Edits to a minibinder against a spider Pif1-like 2B domain

The starting design is a 91-residue minibinder that lays its first strand alongside a strand of the target, with its first helix resting nearby. The target is the DNA helicase Pif1-like 2B domain-containing protein of Araneus ventricosus, possibly just one domain of it. Nothing here is measured in the lab: all structures and outcomes are computed predictions.

Target sequence: MIPATLIEYRSFDTVVDADEAVNLPPEFLKSLDRAALPTHRLTLKTGCPIILLRNLYPTKLCNGTRLYVRKTLSIVIETTILTGKGKGETVVIPQIPLMPMDLPFNFKRLQLLVRLAFPITINKS

Starting design: ESALERLVKLVEKYKDEMAEIFREAGYDPDSPEIKKVIEKYIKKIKDFIKKNRKEFGGKLILIRIIIPLDKDENGNPIAVIYINIAIYVNQ

A model of the two together, with the target as the first chain:
Amino acid sequence: MIPATLIEYRSFDTVVDADEAVNLPPEFLKSLDRAALPTHRLTLKTGCPIILLRNLYPTKLCNGTRLYVRKTLSIVIETTILTGKGKGETVVIPQIPLMPMDLPFNFKRLQLLVRLAFPITINKS
Amino acid sequence: ESALERLVKLVEKYKDEMAEIFREAGYDPDSPEIKKVIEKYIKKIKDFIKKNRKEFGGKLILIRIIIPLDKDENGNPIAVIYINIAIYVNQ
């Protein structure tokens, strides 16, 4: 039985162009902090409200959809949809590679495309 | 142990099995042999989900299997196969 404890999902970042790999050290990629980029270190537990950062499955799982974490497993999270047409449904979501389009270089971040939703209305920057 | 926990373990086992097969066969995902292996493992996963309808029925299951095929000297993958599974089983 896997306990309902705090689990950290670390992203896996790869450089798309091998010629650029020398100039893009892992610690630089890990330090990137952009609004639409999921964090390198994402810590979740059962009960966390989260918000999708991308459209994953049209209609039910859209950018901005709010979810509630039911289980944290090694390669997926089990969630309940809190908003929209899929409200109340259970979905299982994997880590997904994301290639940011607004950078002068190409890399992929493999991560859960979510952020924590806090009950306070404004997060610090 | 829940059926979802068993599914995750099964997927991780199948990932390792496929990685070894593909490493031995080379990195040509377009070969008919590699495509057959992928289809076989997808079917095994879908069959497991269908056999556990009581736990998975009415749920949308998204699974991504990531198979590293080649790595550089630092252990970073430089060739990767992505297998995407989306399945919904009626209750």

Binder L60 and L62 pair with target T90 and V92 through backbone hydrogen bonds, and the same binder strand continues past target P94, I96, P97 and L110. On the binder's helix, L4, V8 and V11 cover a hydrophobic patch around target L73 and I75. Each variant is built on the best design so far, the incumbent, and compared with it. All edits are to the binder.

The first variant is L62->A, in the first strand, where the leucine lies against target Y57 and P94. The binder is now predicted to bind the target far less readily, and has no reliable placement on it. Alanine can still make backbone hydrogen bonds, so the likely loss is the leucine's hydrophobic bulk. The edit is dropped.

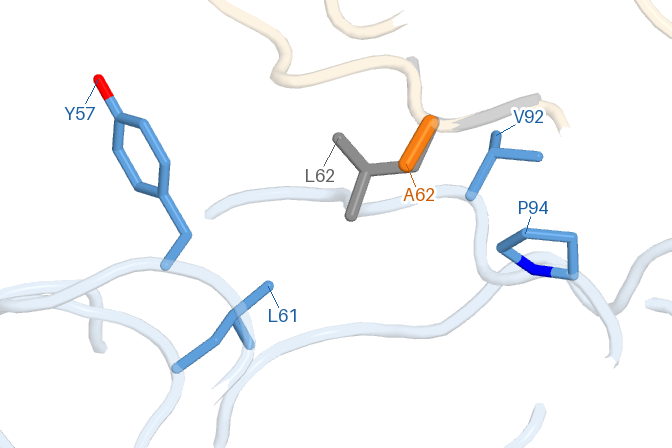
L62->A near target Y57, V92 and P94, with the old side chain gray, the new one orange and target residues blue. Here and below, any dashes link polar atoms that lie close in one sampled model; the description keeps to bonds found in a majority of the models.

L62->D replaces the same leucine, between target Y57 and P94, with an acid. This seems to hurt predicted binding badly, leaving the docking uncertain. Aspartate branches like leucine, but its charge is probably costly to bury beside a proline and an aromatic ring. Leucine stays.

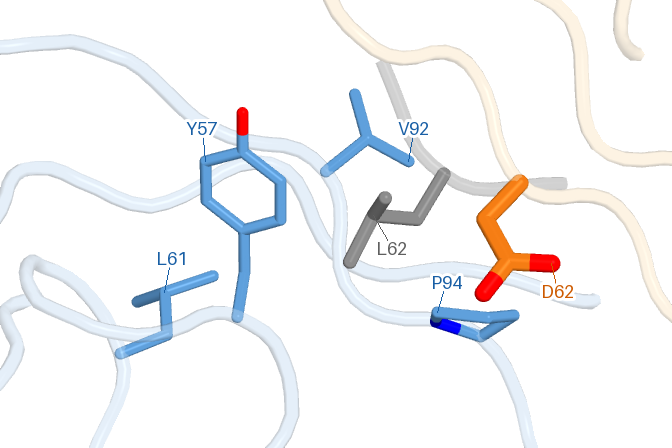
L62->D near target Y57, V92 and P94.

The next variant combines E5->L, E12->N, R64->D and A86->Y. On the helix, E5 grazes target K71 and L73, and E12 hydrogen-bonds to target S74. In the strands, R64 lies over target P94, I96 and P97, and A86 brushes target Y57. Against the incumbent, the predicted result is a far poorer binder with no settled position. A short acid may suit the nonpolar surface under position 64 poorly, but no edit is isolated, and none is kept.

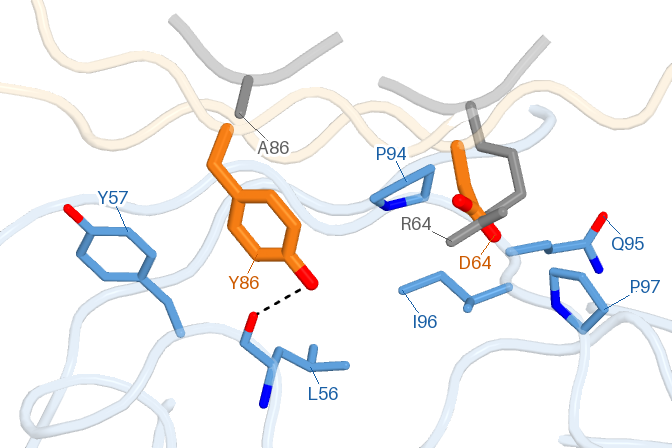
R64->D and A86->Y near target Y57, P94, I96 and P97.

V8->W, K59->T, I63->W and Y82->I come together. Binder V8 sits on target L73 and I75, while K59 forms a salt bridge with target E78 and leans on T90. Binder I63 only skims target P94, and Y82 target P97 and K108. The variant is expected to bind much less readily, and its placement is unclear. Two tryptophans could crowd the interface, though the shortened position 59 is also suspect. The set is discarded.

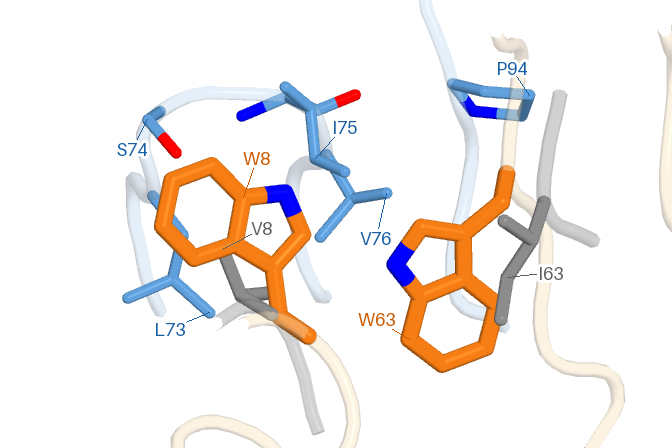
V8->W and I63->W, overlaid on the earlier pose, near target L73, I75 and P94.

R64->F changes only the first-strand arginine that covers target P94, I96 and P97. It seems to help predicted binding, and the variant becomes the incumbent. Phenylalanine touches the same target residues, while binder Y82 gains a hydrogen bond to target K108 and binder A86 settles against target Y57. An uncharged side chain plausibly suits this proline-rich surface better than arginine does.

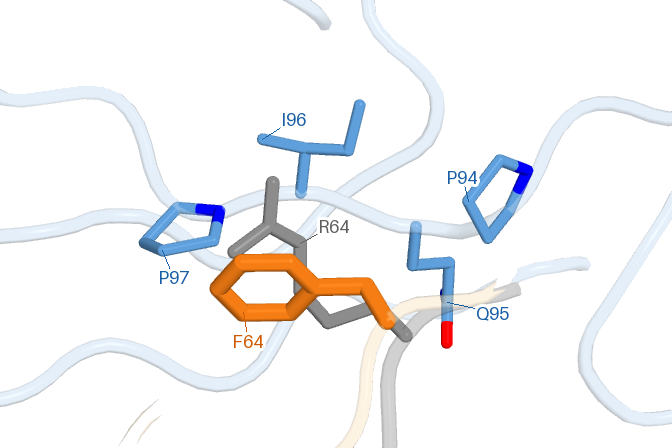
R64->F near target P94, I96 and P97.

K59->S edits the lysine near the start of the first strand, which reaches target E78 and rests on T90. The prediction is a much poorer binder than the incumbent, without a dependable pose. Serine is probably too short for either contact, and this variant cannot say which matters more. It is set aside.

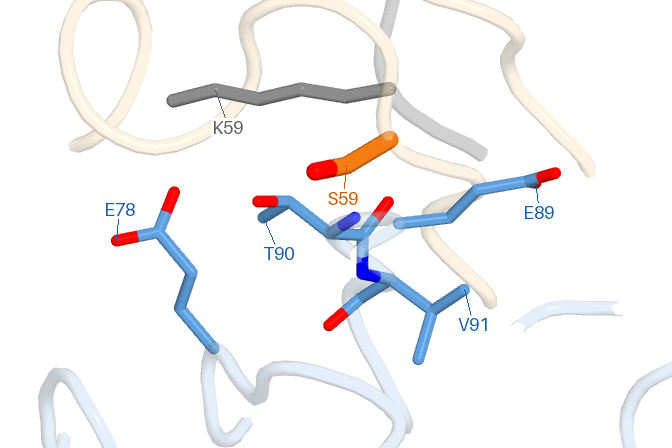
K59->S, overlaid on the earlier pose, near target E78 and T90.

Next are E12->H, G58->L, I61->Y and L62->Y. The helix's E12 bonds to target S74. Along the first strand, G58 grazes target T90, I61 contacts target V92, and L62 now rests mainly on target P94. The binder is modelled as binding far less readily, with no clear docking. Adjacent tyrosines may be too bulky for the paired strands, although the other edits could contribute. Nothing carries forward.

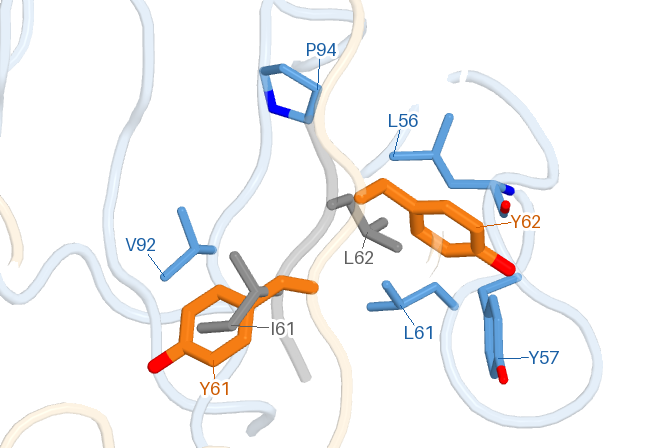
L62->Y and I61->Y, overlaid on the earlier pose, near target Y57, V92 and P94.

V11->L, K59->H, L60->Y and L62->V form another variant. The helix's V11 touches target I75, and K59 bridges to target E78. Binder L60 lies against target Y57 and V91, and L62 against target P94. Predicted binding suffers severely, and no trustworthy complex emerges. Reshaping both leucines of the paired strand may spoil its fit, but blame cannot be assigned. The incumbent stands.

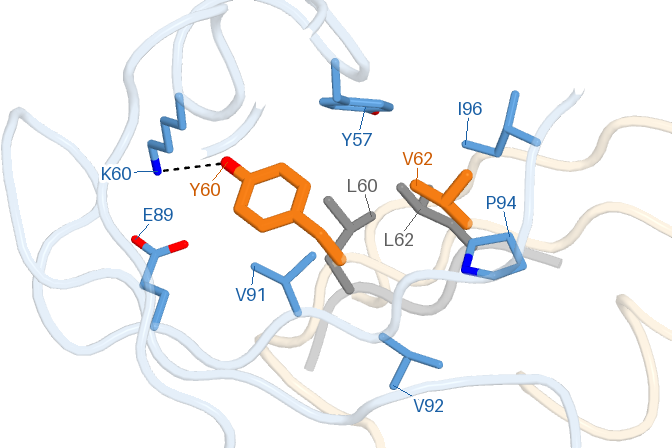
L60->Y and L62->V near target Y57, V91, V92 and P94.

L4->K comes with E12->D, G58->L and Y82->R. On the helix, L4 nestles among target L73, E78 and V92, and E12 bonds to target S74. Binder G58 skims target T90, while Y82, in the third strand, contacts target P97 and K108. Against the incumbent, this is predicted to be a far poorer binder, of uncertain placement. Possible causes include a charge on the hydrophobic patch and an arginine facing target K108. All are dropped.

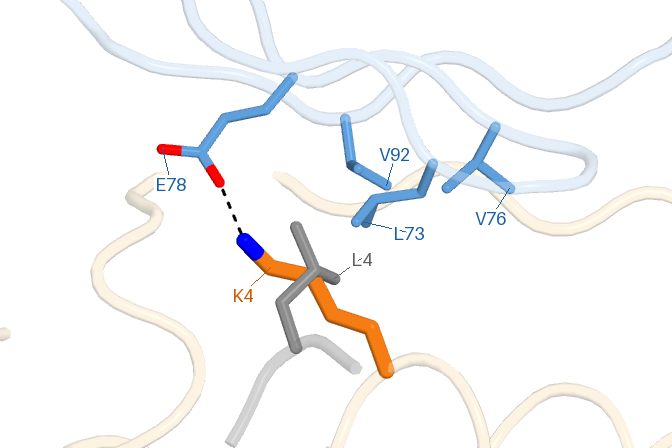
L4->K near target L73, E78 and V92.

Another variant carries R6->K, L62->K, F64->K and I66->V. The helix's R6 has no lasting target contact, whereas L62, F64 and I66 line the target surface from P94 to L110. The binder is expected to bind far less readily and finds no firm position. Putting two positive charges on a largely nonpolar surface is a likely cause, though it is not tested separately. The variant is not kept.

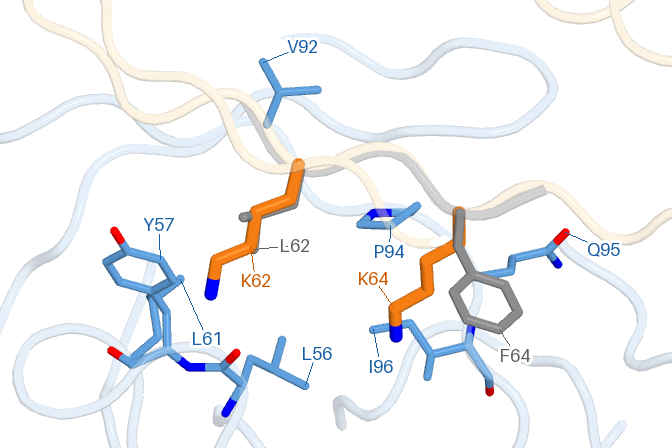
F64->K and L62->K, overlaid on the earlier pose, near target Y57, P94 and I96.

K59->H, F64->Q, E73->N and N76->I are made together. Binder K59 contacts target E78 and T90, and F64 covers target P94, I96 and P97. Binder E73, in a loop, makes no steady contact, and N76, in the second strand, grazes target A21. The combination seems to help predicted binding, and all four edits enter the incumbent.

The new I76 packs against target T14, V15, P26 and L29, and binder I66, P68 and P77 pick up target F12. Binder H59 keeps T90 but loses the salt bridge, Q64 keeps the prolines but loses I96, and N73 stays clear of the target. Binder Y82 loses its hydrogen bond to target K108. The added hydrophobic surface plausibly outweighs these losses, though no single edit can be credited. Evidently the salt bridge is dispensable in this setting.

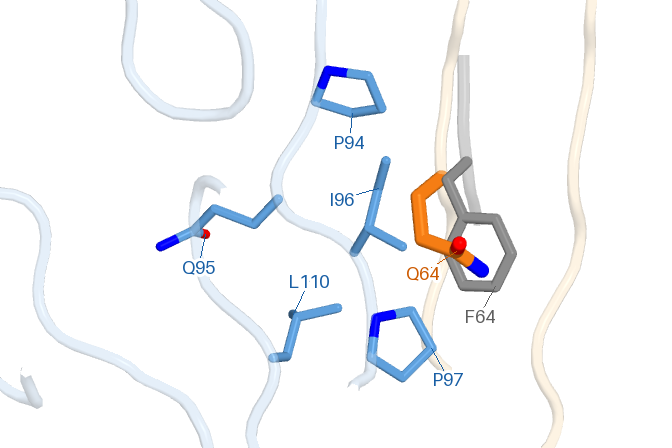
F64->Q near target P94, I96 and P97.

L62->A is then made in the new incumbent, where the leucine still rests on target P94. It is predicted to leave a far poorer binder, with no reliable docking. The broader interface apparently cannot make up for lost packing at the paired strands, so leucine is retained.

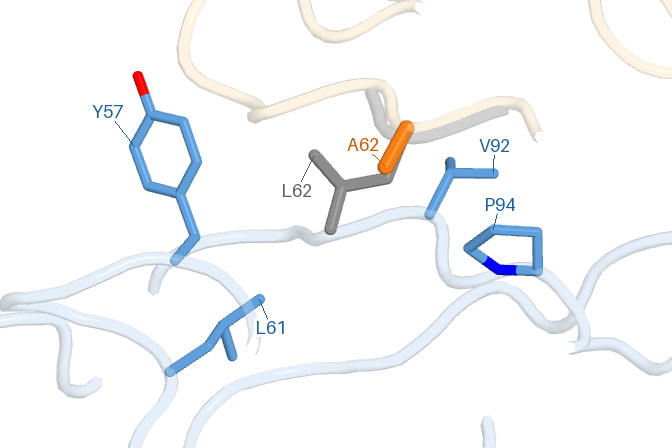
L62->A, overlaid on the earlier pose, near target Y57, V92 and P94.

E5->D, V8->L, H59->D and L62->K follow. On the helix, E5 now forms a salt bridge with target K71, and V8 sits on target L73 and I75. Binder H59 and L62 contact target T90 and P94, respectively. The binder is predicted to bind much less readily, and its pose is unresolved. Lysine at 62 may be hard to bury, and aspartate at 59 could repel target E78, but the effects are entangled. None is adopted.

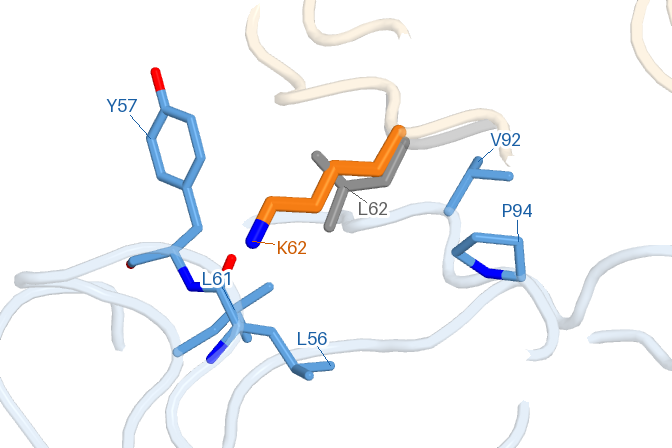
L62->K, overlaid on the earlier pose, near target Y57, V92 and P94.

The next variant joins G58->N, P68->V, N74->S and A86->M. Binder G58 and A86 lightly touch target T90 and Y57, respectively. Binder P68, in the first strand, meets target F12, and the loop's N74 hydrogen-bonds to the backbone of target L24. The set seems very damaging to predicted binding, with no convincing placement. Replacing a glycine and a proline could alter the backbone, and serine may fall short of L24. The incumbent is unchanged.

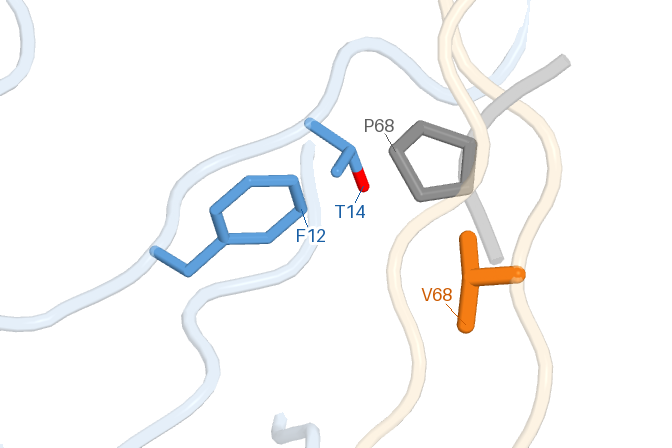
P68->V, overlaid on the earlier pose, near target F12 and T14.

L4->A alone trims the helix leucine set among target L73, E78 and V92. Against the incumbent, the predicted binder is far poorer and lacks a defined position. Alanine probably leaves a gap where the helix meets the target's sheet. The edit is dropped.

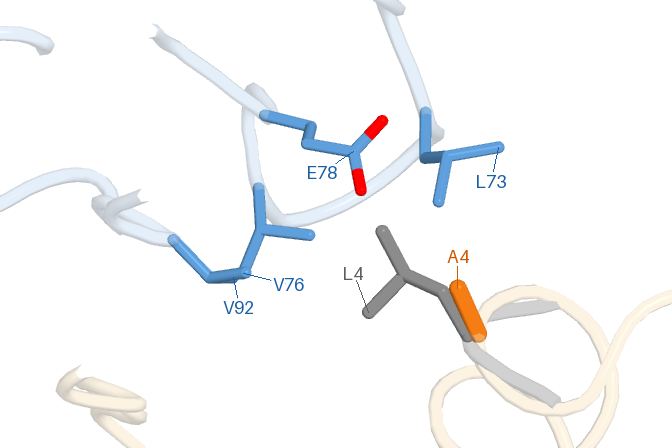
L4->A, overlaid on the earlier pose, near target L73, E78 and V92.

P68->V alone replaces the proline lying against target F12. The binder is expected to bind far less readily, with its docking in doubt. Valine is similar in size and also nonpolar, so proline's ring shape or its restraint on the backbone probably matters. This edit could by itself account for the earlier result that included it. Proline stays.

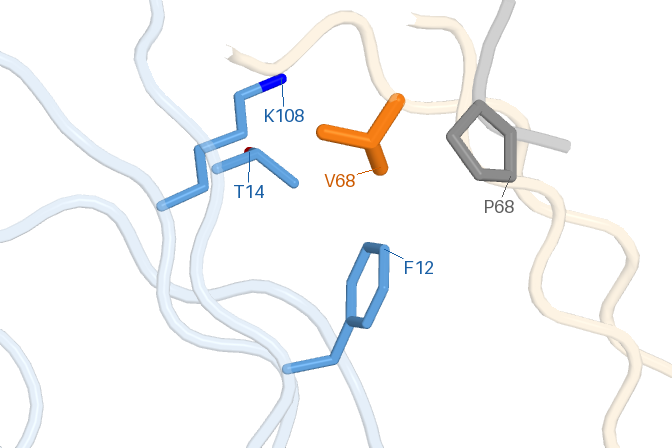
P68->V, overlaid on the earlier pose, near target F12 and T14.

E5->A, L60->F, I76->T and Y88->F are combined. Binder E5 pairs with target K71, L60 lies on target Y57 and V91, and I76 covers target T14, V15, P26 and L29. The third strand's Y88 grazes target K60 and E89. Predicted binding drops sharply, and no credible pose remains. A smaller, more polar residue at 76, a lost salt bridge or crowding at 60 could each be responsible. The set is discarded.

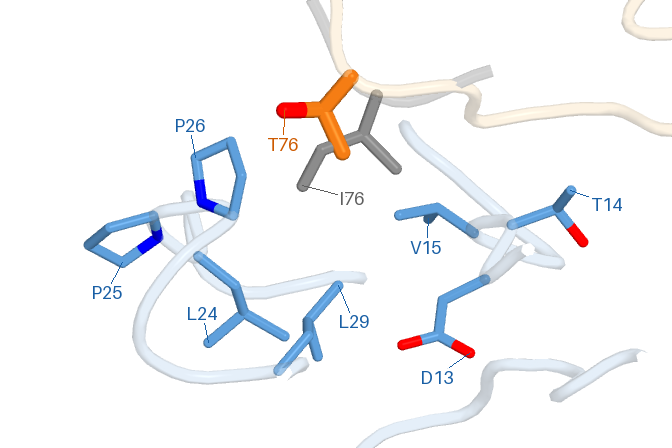
I76->T, overlaid on the earlier pose, near target T14, V15, P26 and L29.

The best design overall carries K59->H, R64->Q (by way of phenylalanine), E73->N and N76->I. It is predicted to bind far better than the start, and its modelled interface is well defined.

Final design: ESALERLVKLVEKYKDEMAEIFREAGYDPDSPEIKKVIEKYIKKIKDFIKKNRKEFGGHLILIQIIIPLDKDNNGIPIAVIYINIAIYVNQ

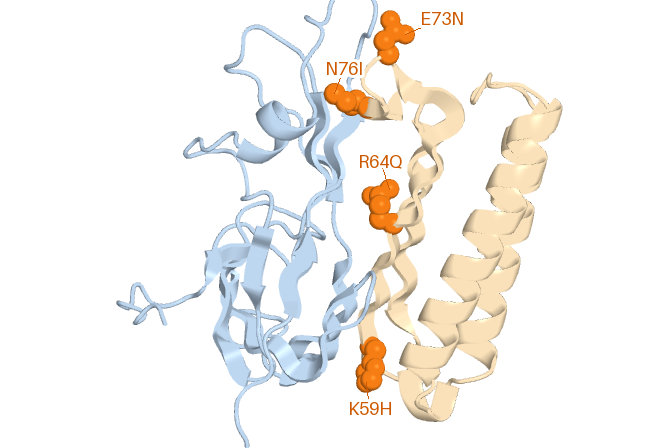
The whole final complex, with the target pale blue, the binder pale orange and side chains that differ from the start as orange spheres.

The predictions favor a binder that pairs a strand with target T90 and V92 and packs hydrophobic side chains around it. Single edits give the firmest support to leucine at binder 62 over target P94, leucine at 4 against target L73 and V92, and proline at 68 against target F12. Binder 59 appears to need enough side chain to cover target T90, as lysine or histidine provides. At binder 64, the preferred designs put uncharged phenylalanine or glutamine over the target's prolines.

The best model also uses isoleucine at binder 76 against target V15, P26 and L29, a backbone bond from binder P77 to target V15, and polar contacts from binder E5, E12 and N74. These contacts, like those of binder V8, V11 and L60, are not tested singly. The predictions argue against shrinking the leucines at 4 and 62, placing an acid at 62, cutting 59 down to serine or swapping P68 for valine. Added aromatic bulk at 60 to 63 and lysines on the nonpolar patches also look unfavorable, though that evidence comes only from combined edits.